Client: The target is Regulator of G-protein signaling 7 isoform X2, from Boreoeutheria.

Target sequence: MKRDNWMEDVIARMQDEKNGIPIRTVKSFLSKIPSVFSGSDIVQWLIKNLTIEDPVEALHLGTLMAAHGYFFPISDHVLTLKDDGTFYRFQTPYFWPSNCWEPENTDYG

Starting minibinder: SIIAKIAAQIAQLAIRAEELEAEVEEVEESDESEAAITALLNTLDENMFLLRELQEQARRNGSPAAERAKRVQSRYIRLYIRALRALQRRRQ

Predicted starting complex, target first:
């Protein structure tokens, strides 16, 4: 049984109920958008929890996490992480890539 | 002693980071194969995971090595990001 890779370990920490990113349901017009967080929530969490001093580096890492399919923007198809109110959602672990680095197809959703 | 062993492992990972930085610089400056970048990423991944475990062990034992582990981890994360960006450029 393979050990989770470092990125998967970080993603699991981001989903932790106590110390993870604040996941919430928000209202949007006449509907509710469940289980979302913002790009700024991601950047702030990475800086604090990984001791990243430069927000640009946090943006690069978050973009790579999205490109690897760990979370996705709910309203568009742009995988470049935006440090703003853009909403994202975590991908279910059933769709996570392998534990080894290799050429991959990043799957949307 | 356990504390001395933890500190030695962290120090060795710090030395290894210098060697890995040279490899990261090479993949950033050349048209290295995807396989070469992937191998580098796997090495960085393994060392970052070990370093996090060593940091936790140092913290539990009250060792000052825990702070060194945090600094070494920050260096590894930077190398990891650089190598991942190099891989992404190769795939474009």
């Amino acid at each position: 049984m393979k050990r989770d890779n470092w990125m998967e370990d970080v993603i699991a920490r981001m989903q932790d109920e106590k110390n993870g990113i604040p996941i919430r349901t928000v209202k949007s017009f006449l509907s509710k958008i469940p289980s979302v967080f913002s790009g700024s929530d991601i950047v702030q969490w990475l800086i604090k929890n990984l001791t990243i001093e430069d927000p640009v580096e946090a943006l690069h890492l978050g973009t790579l996490m999205a490109a690897h399919g760990y979370f996705f923007p709910i309203s568009d198809h742009v995988l470049t992480l935006k440090d703003d109110g853009t909403f994202y959602r975590f991908q279910t672990p059933y769709f996570w890539p392998s534990n080894c680095w290799e050429p991959e197809n990043t799957d949307y959703g | 002693s356990i504390i001395a062993k933890i500190a030695a492992q962290i120090a060795q990972l710090a030395i290894r980071a210098e060697e890995l930085e040279a490899e990261v610089e090479e993949v950033e400056e050349s048209d290295e194969s995807e396989a070469a970048i992937t191998a580098l990423l796997n090495t960085l991944d393994e060392n970052m995971f070990l370093l996090r475990e060593l940091q936790e062990q140092a913290r539990r034992n009250g060792s000052p090595a825990a702070e060194r582990a945090k600094r070494v981890q920050s260096r590894y994360i930077r190398l990891y990001i650089r190598a991942l960006r190099a891989l992404q450029r190769r795939r474009q």

Consultant: All structures and effects on binding here are a prediction model's presumably reasonable guesses, not measurements.

Client: The first trial is A69S, at a binder position in helix 3 with no steady target contact. Does it improve complementarity at the interface?

Consultant: No, predicted binding worsens, so the starting design remains the baseline. S69 has no steady contact either, but the binder shifts, and its T38, L41 and Y80 leave target W101. Serine may favor the helix less than alanine does.

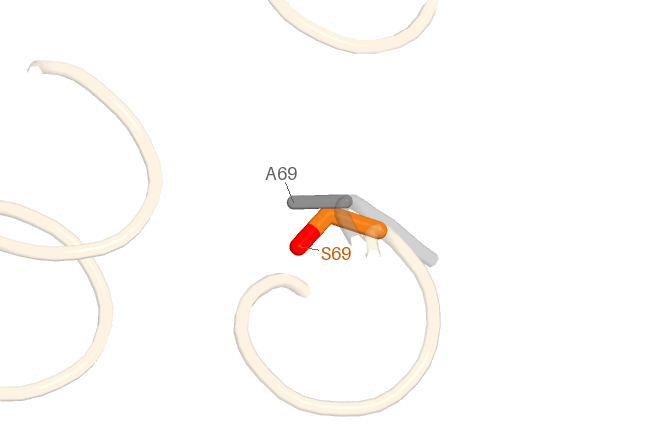
A69S, with the old binder laid onto the new pose, the old side chain gray and the new one orange; target residues, blue in close-ups, are too distant to appear here. Only one of the repeated predictions is pictured each time, with dashes for its possible hydrogen bonds; the text goes by what most predictions agree on, which may be fewer bonds.

Client: Binder R52, in helix 2, forms a salt bridge with target D9 and rests against the like-charged target R13. Does R52A weaken binding?

Consultant: Yes, it is predicted to. A52 has no steady partner, and binder S74 loses its hydrogen bond to the backbone of target T51. The salt bridge and packing probably outweigh any repulsion between the arginines.

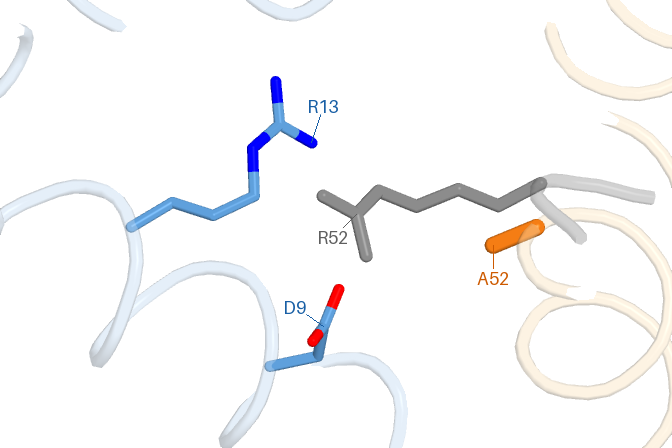
R52A with target D9 and R13.

Client: In helix 2, binder N42 grazes target W101, and binder M48 lies against target W6. How would you categorise N42M with M48I?

Consultant: Strongly affinity-reducing, by prediction. The binder has no reliable placement. Branched isoleucine may fit the tryptophan less well than flexible methionine, but neither substitution is tested alone.

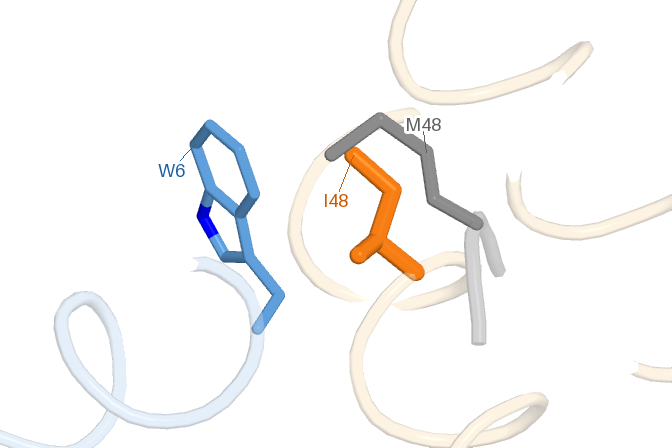
M48I with target W6.

Client: Next, N42F changes that same lightly touching position, while R85V replaces a helix 3 arginine lying against target H60. How should this variant rank against the baseline?

Consultant: Below it in predicted binding. F42 finds no steady partner, V85 still meets target H60, and binder Y80 and L84 lose target W101. The contacts do not reveal which substitution is responsible.

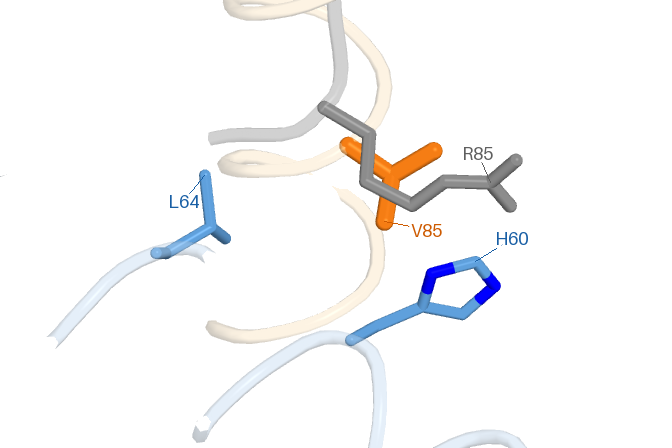
R85V with target H60 and L64.

Client: In helix 2, binder L41 leans on target W101, and binder E46 brushes target R3. Does L41V with E46F weaken the interaction?

Consultant: Yes, the modelled interaction weakens greatly, and no dependable complex emerges. Losing a negative charge near target R3 could matter, although this pair cannot establish that.

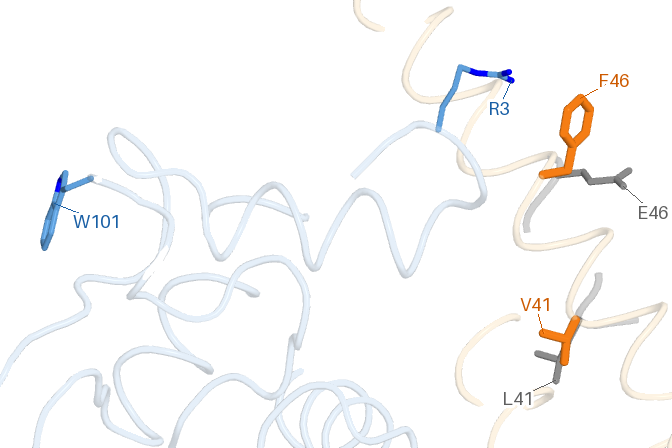
E46F and L41V with target R3 and W101.

Client: R52K changes the binder's salt bridge partner for target D9, and Y80A removes a helix 3 ring touching target W6, M7 and W101. Does binding rise?

Consultant: No, it is expected to fall sharply. The placement is too uncertain to read contacts from. Lysine keeps the charge while alanine discards the ring, so I suspect Y80A, but the effects are not separated.

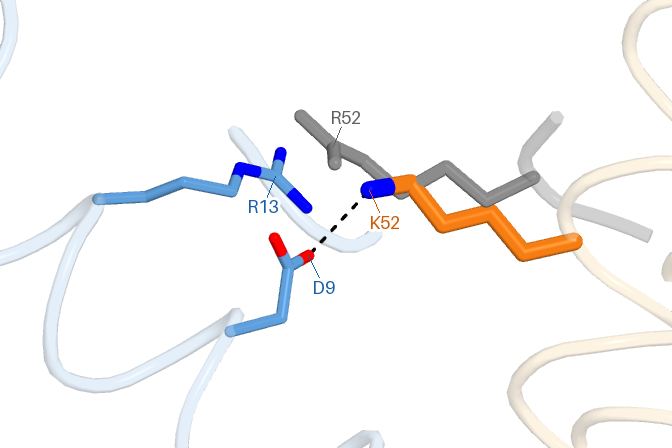
R52K with target D9 and R13.

Client: In helix 2, binder T38 touches target W101 and E102, and binder L41 also touches that tryptophan. Does T38E with L41V improve complementarity?

Consultant: Predicted binding does improve, and both substitutions enter the baseline. Yet neither new residue has a steady contact, and binder Y80 and L84 also leave target W101. The lost contacts do not explain the gain, though they suggest that W101 is dispensable. Since L41V is tolerated here, E46F becomes the likelier culprit in the earlier pair.

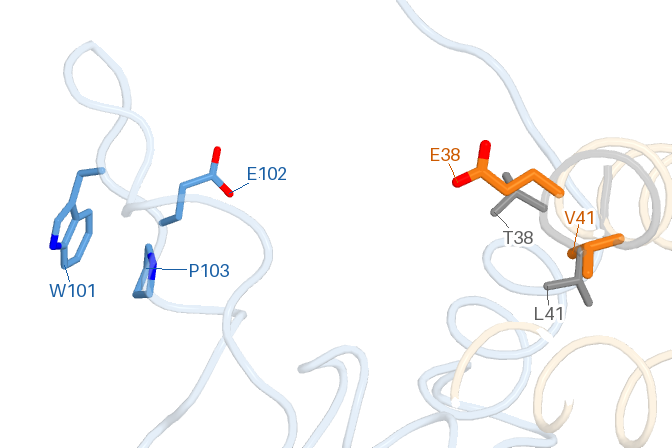
T38E and L41V with target W101, E102 and P103.

Client: Binder Y80 now sits against target W6 and M7. Does Y80L weaken binding?

Consultant: Yes, by a wide margin in the prediction. L80 keeps target W6 but not M7. Being hydrophobic is apparently insufficient here, perhaps because leucine cannot reproduce the reach and flat face of tyrosine.

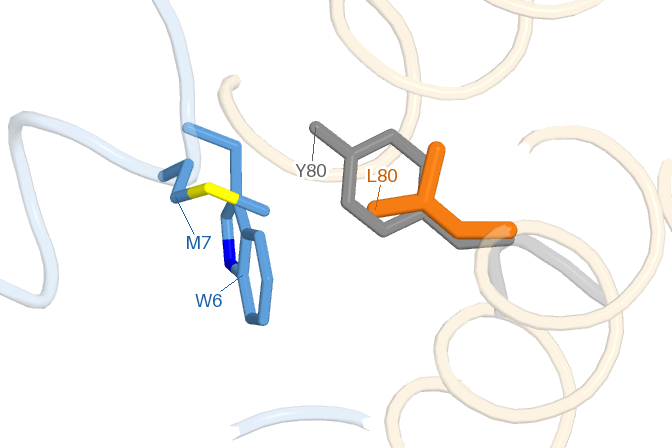
Y80L with target W6 and M7.

Client: Binder F49, in helix 2, covers target D4, N5, W6 and D9. Binder S74, in helix 3, hydrogen-bonds to the backbone of target T51. Categorise F49S with S74E.

Consultant: Strongly affinity-reducing, as modelled. S49 only skims target K2 and W6, while E74 forms a salt bridge with target R13 and touches target L50. The binder shifts, and its R52 gains packing and a backbone hydrogen bond at target N5. Binder D45 trades its packing on target N5 and W6 and its bond to the W6 backbone for another hydrogen bond to W6. The new polar contacts seemingly cannot make up for the disturbed fit.

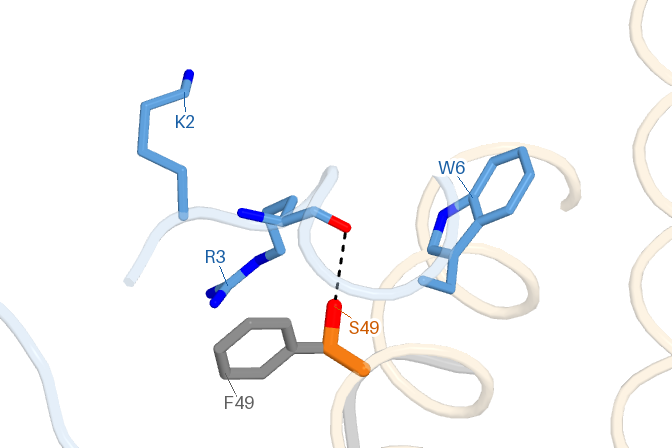
F49S with target K2, R3 and W6, the old binder laid onto the new pose.

Client: Binder L84, in helix 3, rests on target L64. Where should L84M rank against the baseline?

Consultant: Below it in computed binding. M84 still meets target L64, while binder D45 loses a hydrogen bond to the backbone of target M7. That loss need not be the cause; the more flexible methionine may simply pack less snugly.

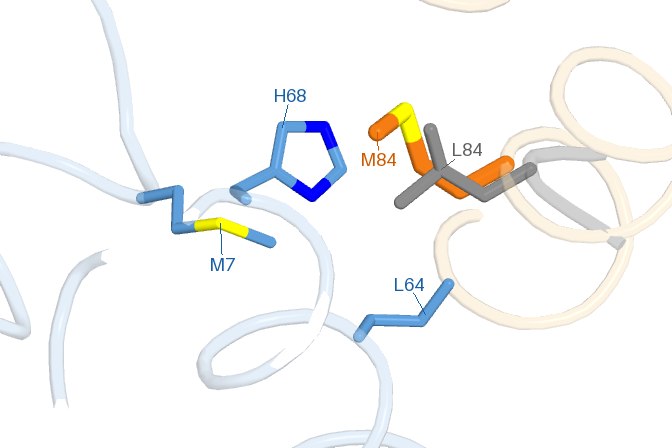
L84M with target M7, L64 and H68.

Client: In helix 3, binder K70 just reaches target T51, and binder R78 lies along target E57. Does K70M with R78H weaken the interaction?

Consultant: Yes, severely in the prediction, with no trustworthy binding arrangement. Both substitutions remove positive charge near an acidic stretch of the target, which might explain it, but their shares are unknown.

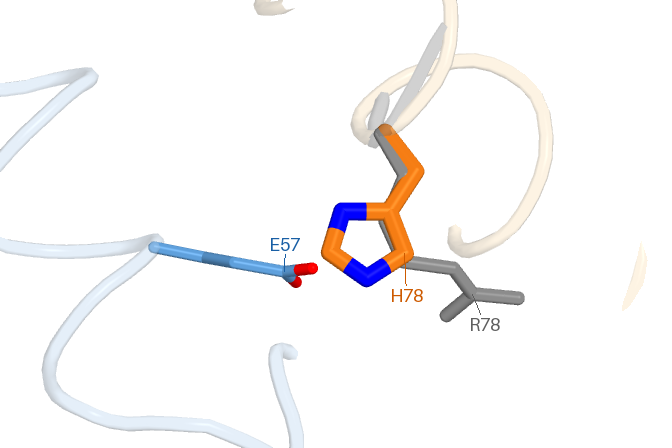
R78H with target E57, the variant laid onto the earlier design's pose.

Client: Binder S74 bonds to the backbone of target T51, and binder R85 now both touches and hydrogen-bonds to target H60. Determine whether binding rises after S74M with R85K.

Consultant: No, predicted binding falls steeply, and the new contacts cannot be assigned. Methionine lacks serine's small hydroxyl group, and lysine lacks arginine's broad hydrogen-bonding tip, so either could be responsible.

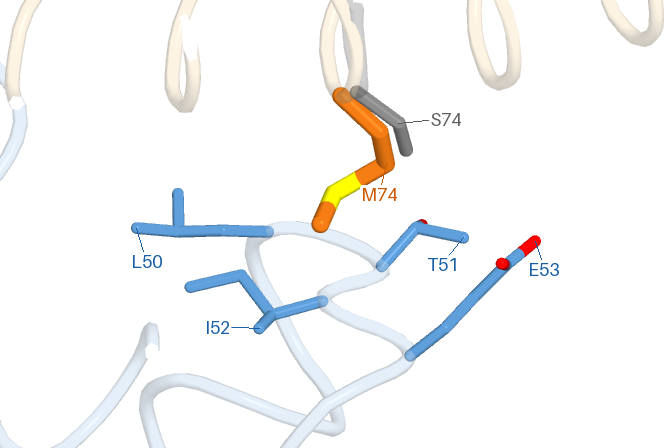
S74M with target L50, T51, I52 and E53, the variant laid onto the earlier design's pose.

Client: Y80W returns to the binder tyrosine against target W6 and M7. Does it improve complementarity?

Consultant: No, modelled binding becomes much worse, and the binder is not placed convincingly. Tryptophan is aromatic too, but it is bulkier and has no hydroxyl. The site seems to favor tyrosine's particular shape or chemistry.

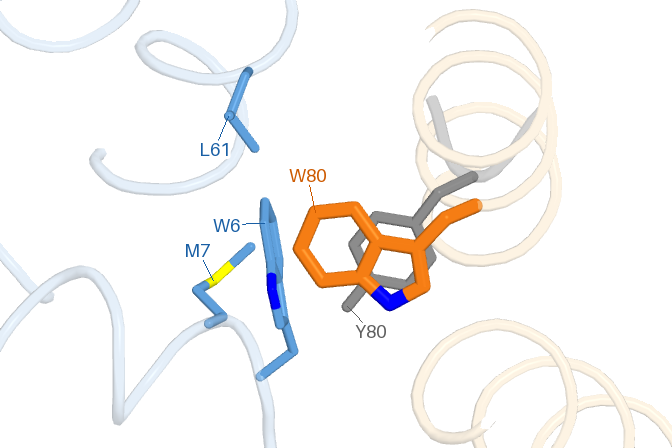
Y80W with target W6, M7 and L61.

Client: Binder I77, in helix 3, nestles among target W6, L50 and I52. Does I77E weaken binding?

Consultant: Yes, a large loss is predicted, with no reliable complex. Glutamate would put a charge among nonpolar side chains, probably giving up its surrounding water without finding a compensating partner.

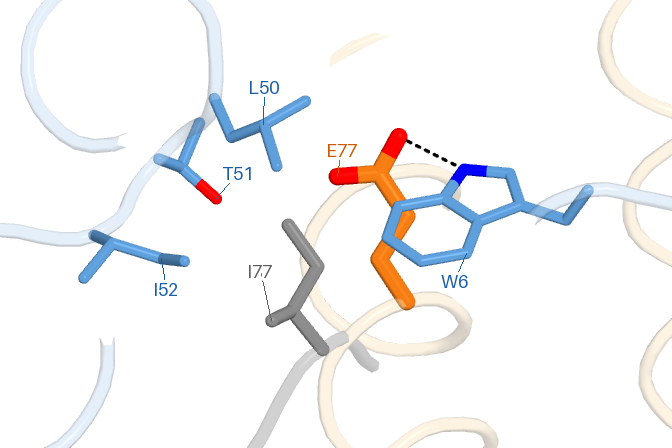
I77E with target W6, L50, T51 and I52.

Client: How would you categorise Y80D, again replacing the binder ring that meets target W6 and M7?

Consultant: As strongly affinity-reducing in the prediction. The binding geometry is unresolved, but a short, charged aspartate is probably a poor replacement for a ring beside those hydrophobic neighbours.

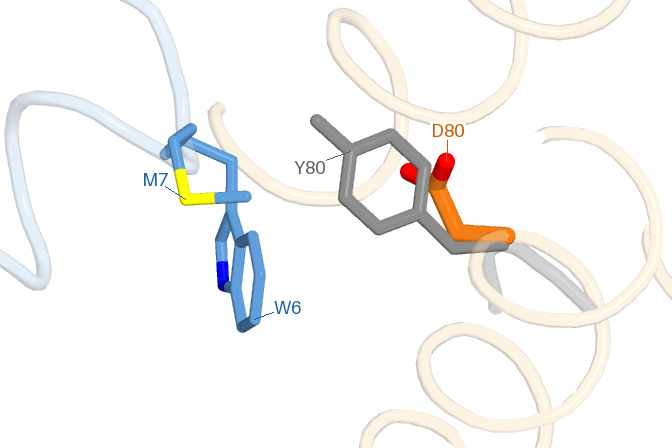
Y80D with target W6 and M7, the variant laid onto the earlier design's pose.

Client: F49L changes the binder phenylalanine spanning target D4, N5, W6 and D9. How should it rank against the baseline?

Consultant: Above it in predicted binding, so F49L joins T38E and L41V in the baseline. L49 touches just target N5 and W6. Binder D45 loses its bond to the backbone of target M7, binder Y80 also leaves that methionine, and binder I77 leaves target I52. Leucine may fit more comfortably while staying hydrophobic, and it suits a helix well, but the contacts alone do not explain the gain.

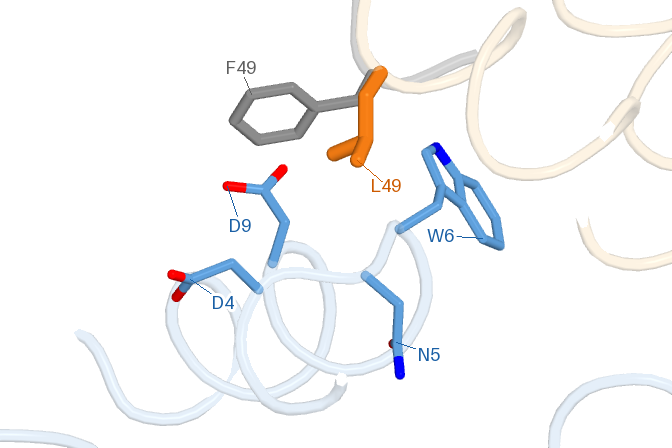
F49L with target D4, N5, W6 and D9.

Client: Binder D45, in helix 2, touches target N5 and hydrogen-bonds to the backbone of target W6. Does D45H weaken the interaction?

Consultant: Yes, the computed interaction is far weaker, and no clear placement remains. Target W6 lies at the start of a helix, where exposed backbone NH groups suit a small, negative acceptor. Histidine probably cannot cap that helix as aspartate can.

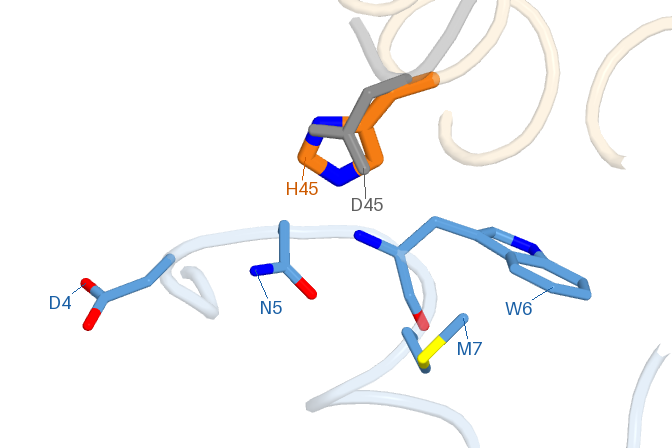
D45H with target D4, N5, W6 and M7.

Client: Binder I77 now touches target W6 and L50. Binder R85 lies against target H60 and L64, hydrogen-bonding to the histidine. Does binding rise after I77M with R85G?

Consultant: No, it is predicted to drop a long way. M77 keeps its partners and adds target I52, but G85 hardly reaches target H60, and binder I81 loses target E57 and L64. Glycine removes the side chain and may loosen helix 3, making it the likelier cause, though it is not isolated.

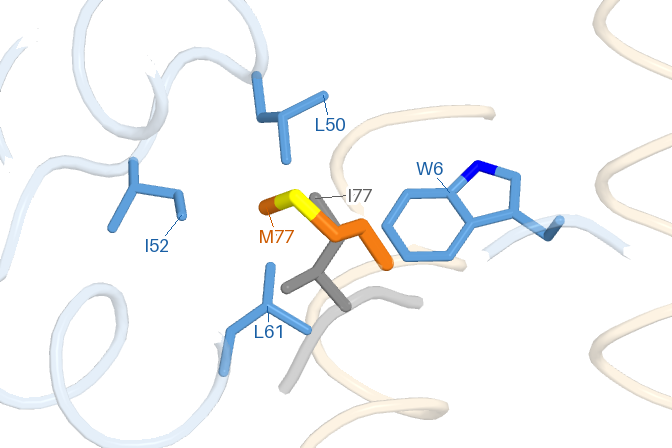
I77M with target W6, L50, I52 and L61.

Client: Binder Q73, in helix 3, hydrogen-bonds to the backbone of target L50. Does Q73I improve complementarity?

Consultant: No, expected binding worsens. I73 makes no lasting contact, although binder K70 now settles against target T51. Isoleucine's side chain cannot form the hydrogen bond, and the added packing apparently does not compensate.

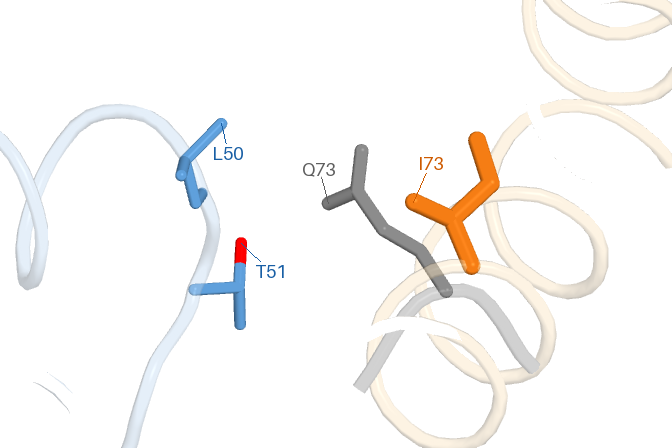
Q73I with target L50 and T51.

Client: Which design is best overall?

Consultant: The one carrying T38E, L41V and F49L. Its predicted binding is far better than the starting design's, and its interface is modelled with confidence.

Final sequence: SIIAKIAAQIAQLAIRAEELEAEVEEVEESDESEAAIEALVNTLDENMLLLRELQEQARRNGSPAAERAKRVQSRYIRLYIRALRALQRRRQ

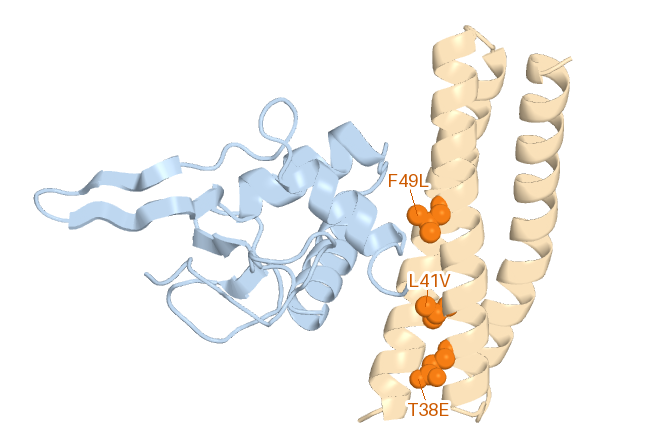
The whole final complex, with the target pale blue, the binder pale orange and side chains that differ from the start as orange spheres.

Client: What does this target want from a binder?

Consultant: The predictions favor a closely fitted hydrophobic cluster around target W6, built from binder M48, L49, I77 and Y80. Leucine is preferred to phenylalanine at 49, and tyrosine to leucine, tryptophan or aspartate at 80. Binder I81 and L84 extend the nonpolar surface along the target helix bearing L61 and L64, with leucine ahead of methionine at 84.

Around that core, they favor specific polar partners on the binder: a small acceptor at D45 for the target W6 backbone, a long positive side chain at R52 for target D9, and a donor at Q73 for the target L50 backbone. Binder S74, R78 and R85, facing target T51, E57 and H60 respectively, also look worth keeping, though that evidence comes from paired substitutions.

They argue against putting charge in the hydrophobic cluster, removing those polar partners, and probably placing glycine in helix 3. Contact with target W101 appears optional, and a design can give up contacts yet gain in predicted binding.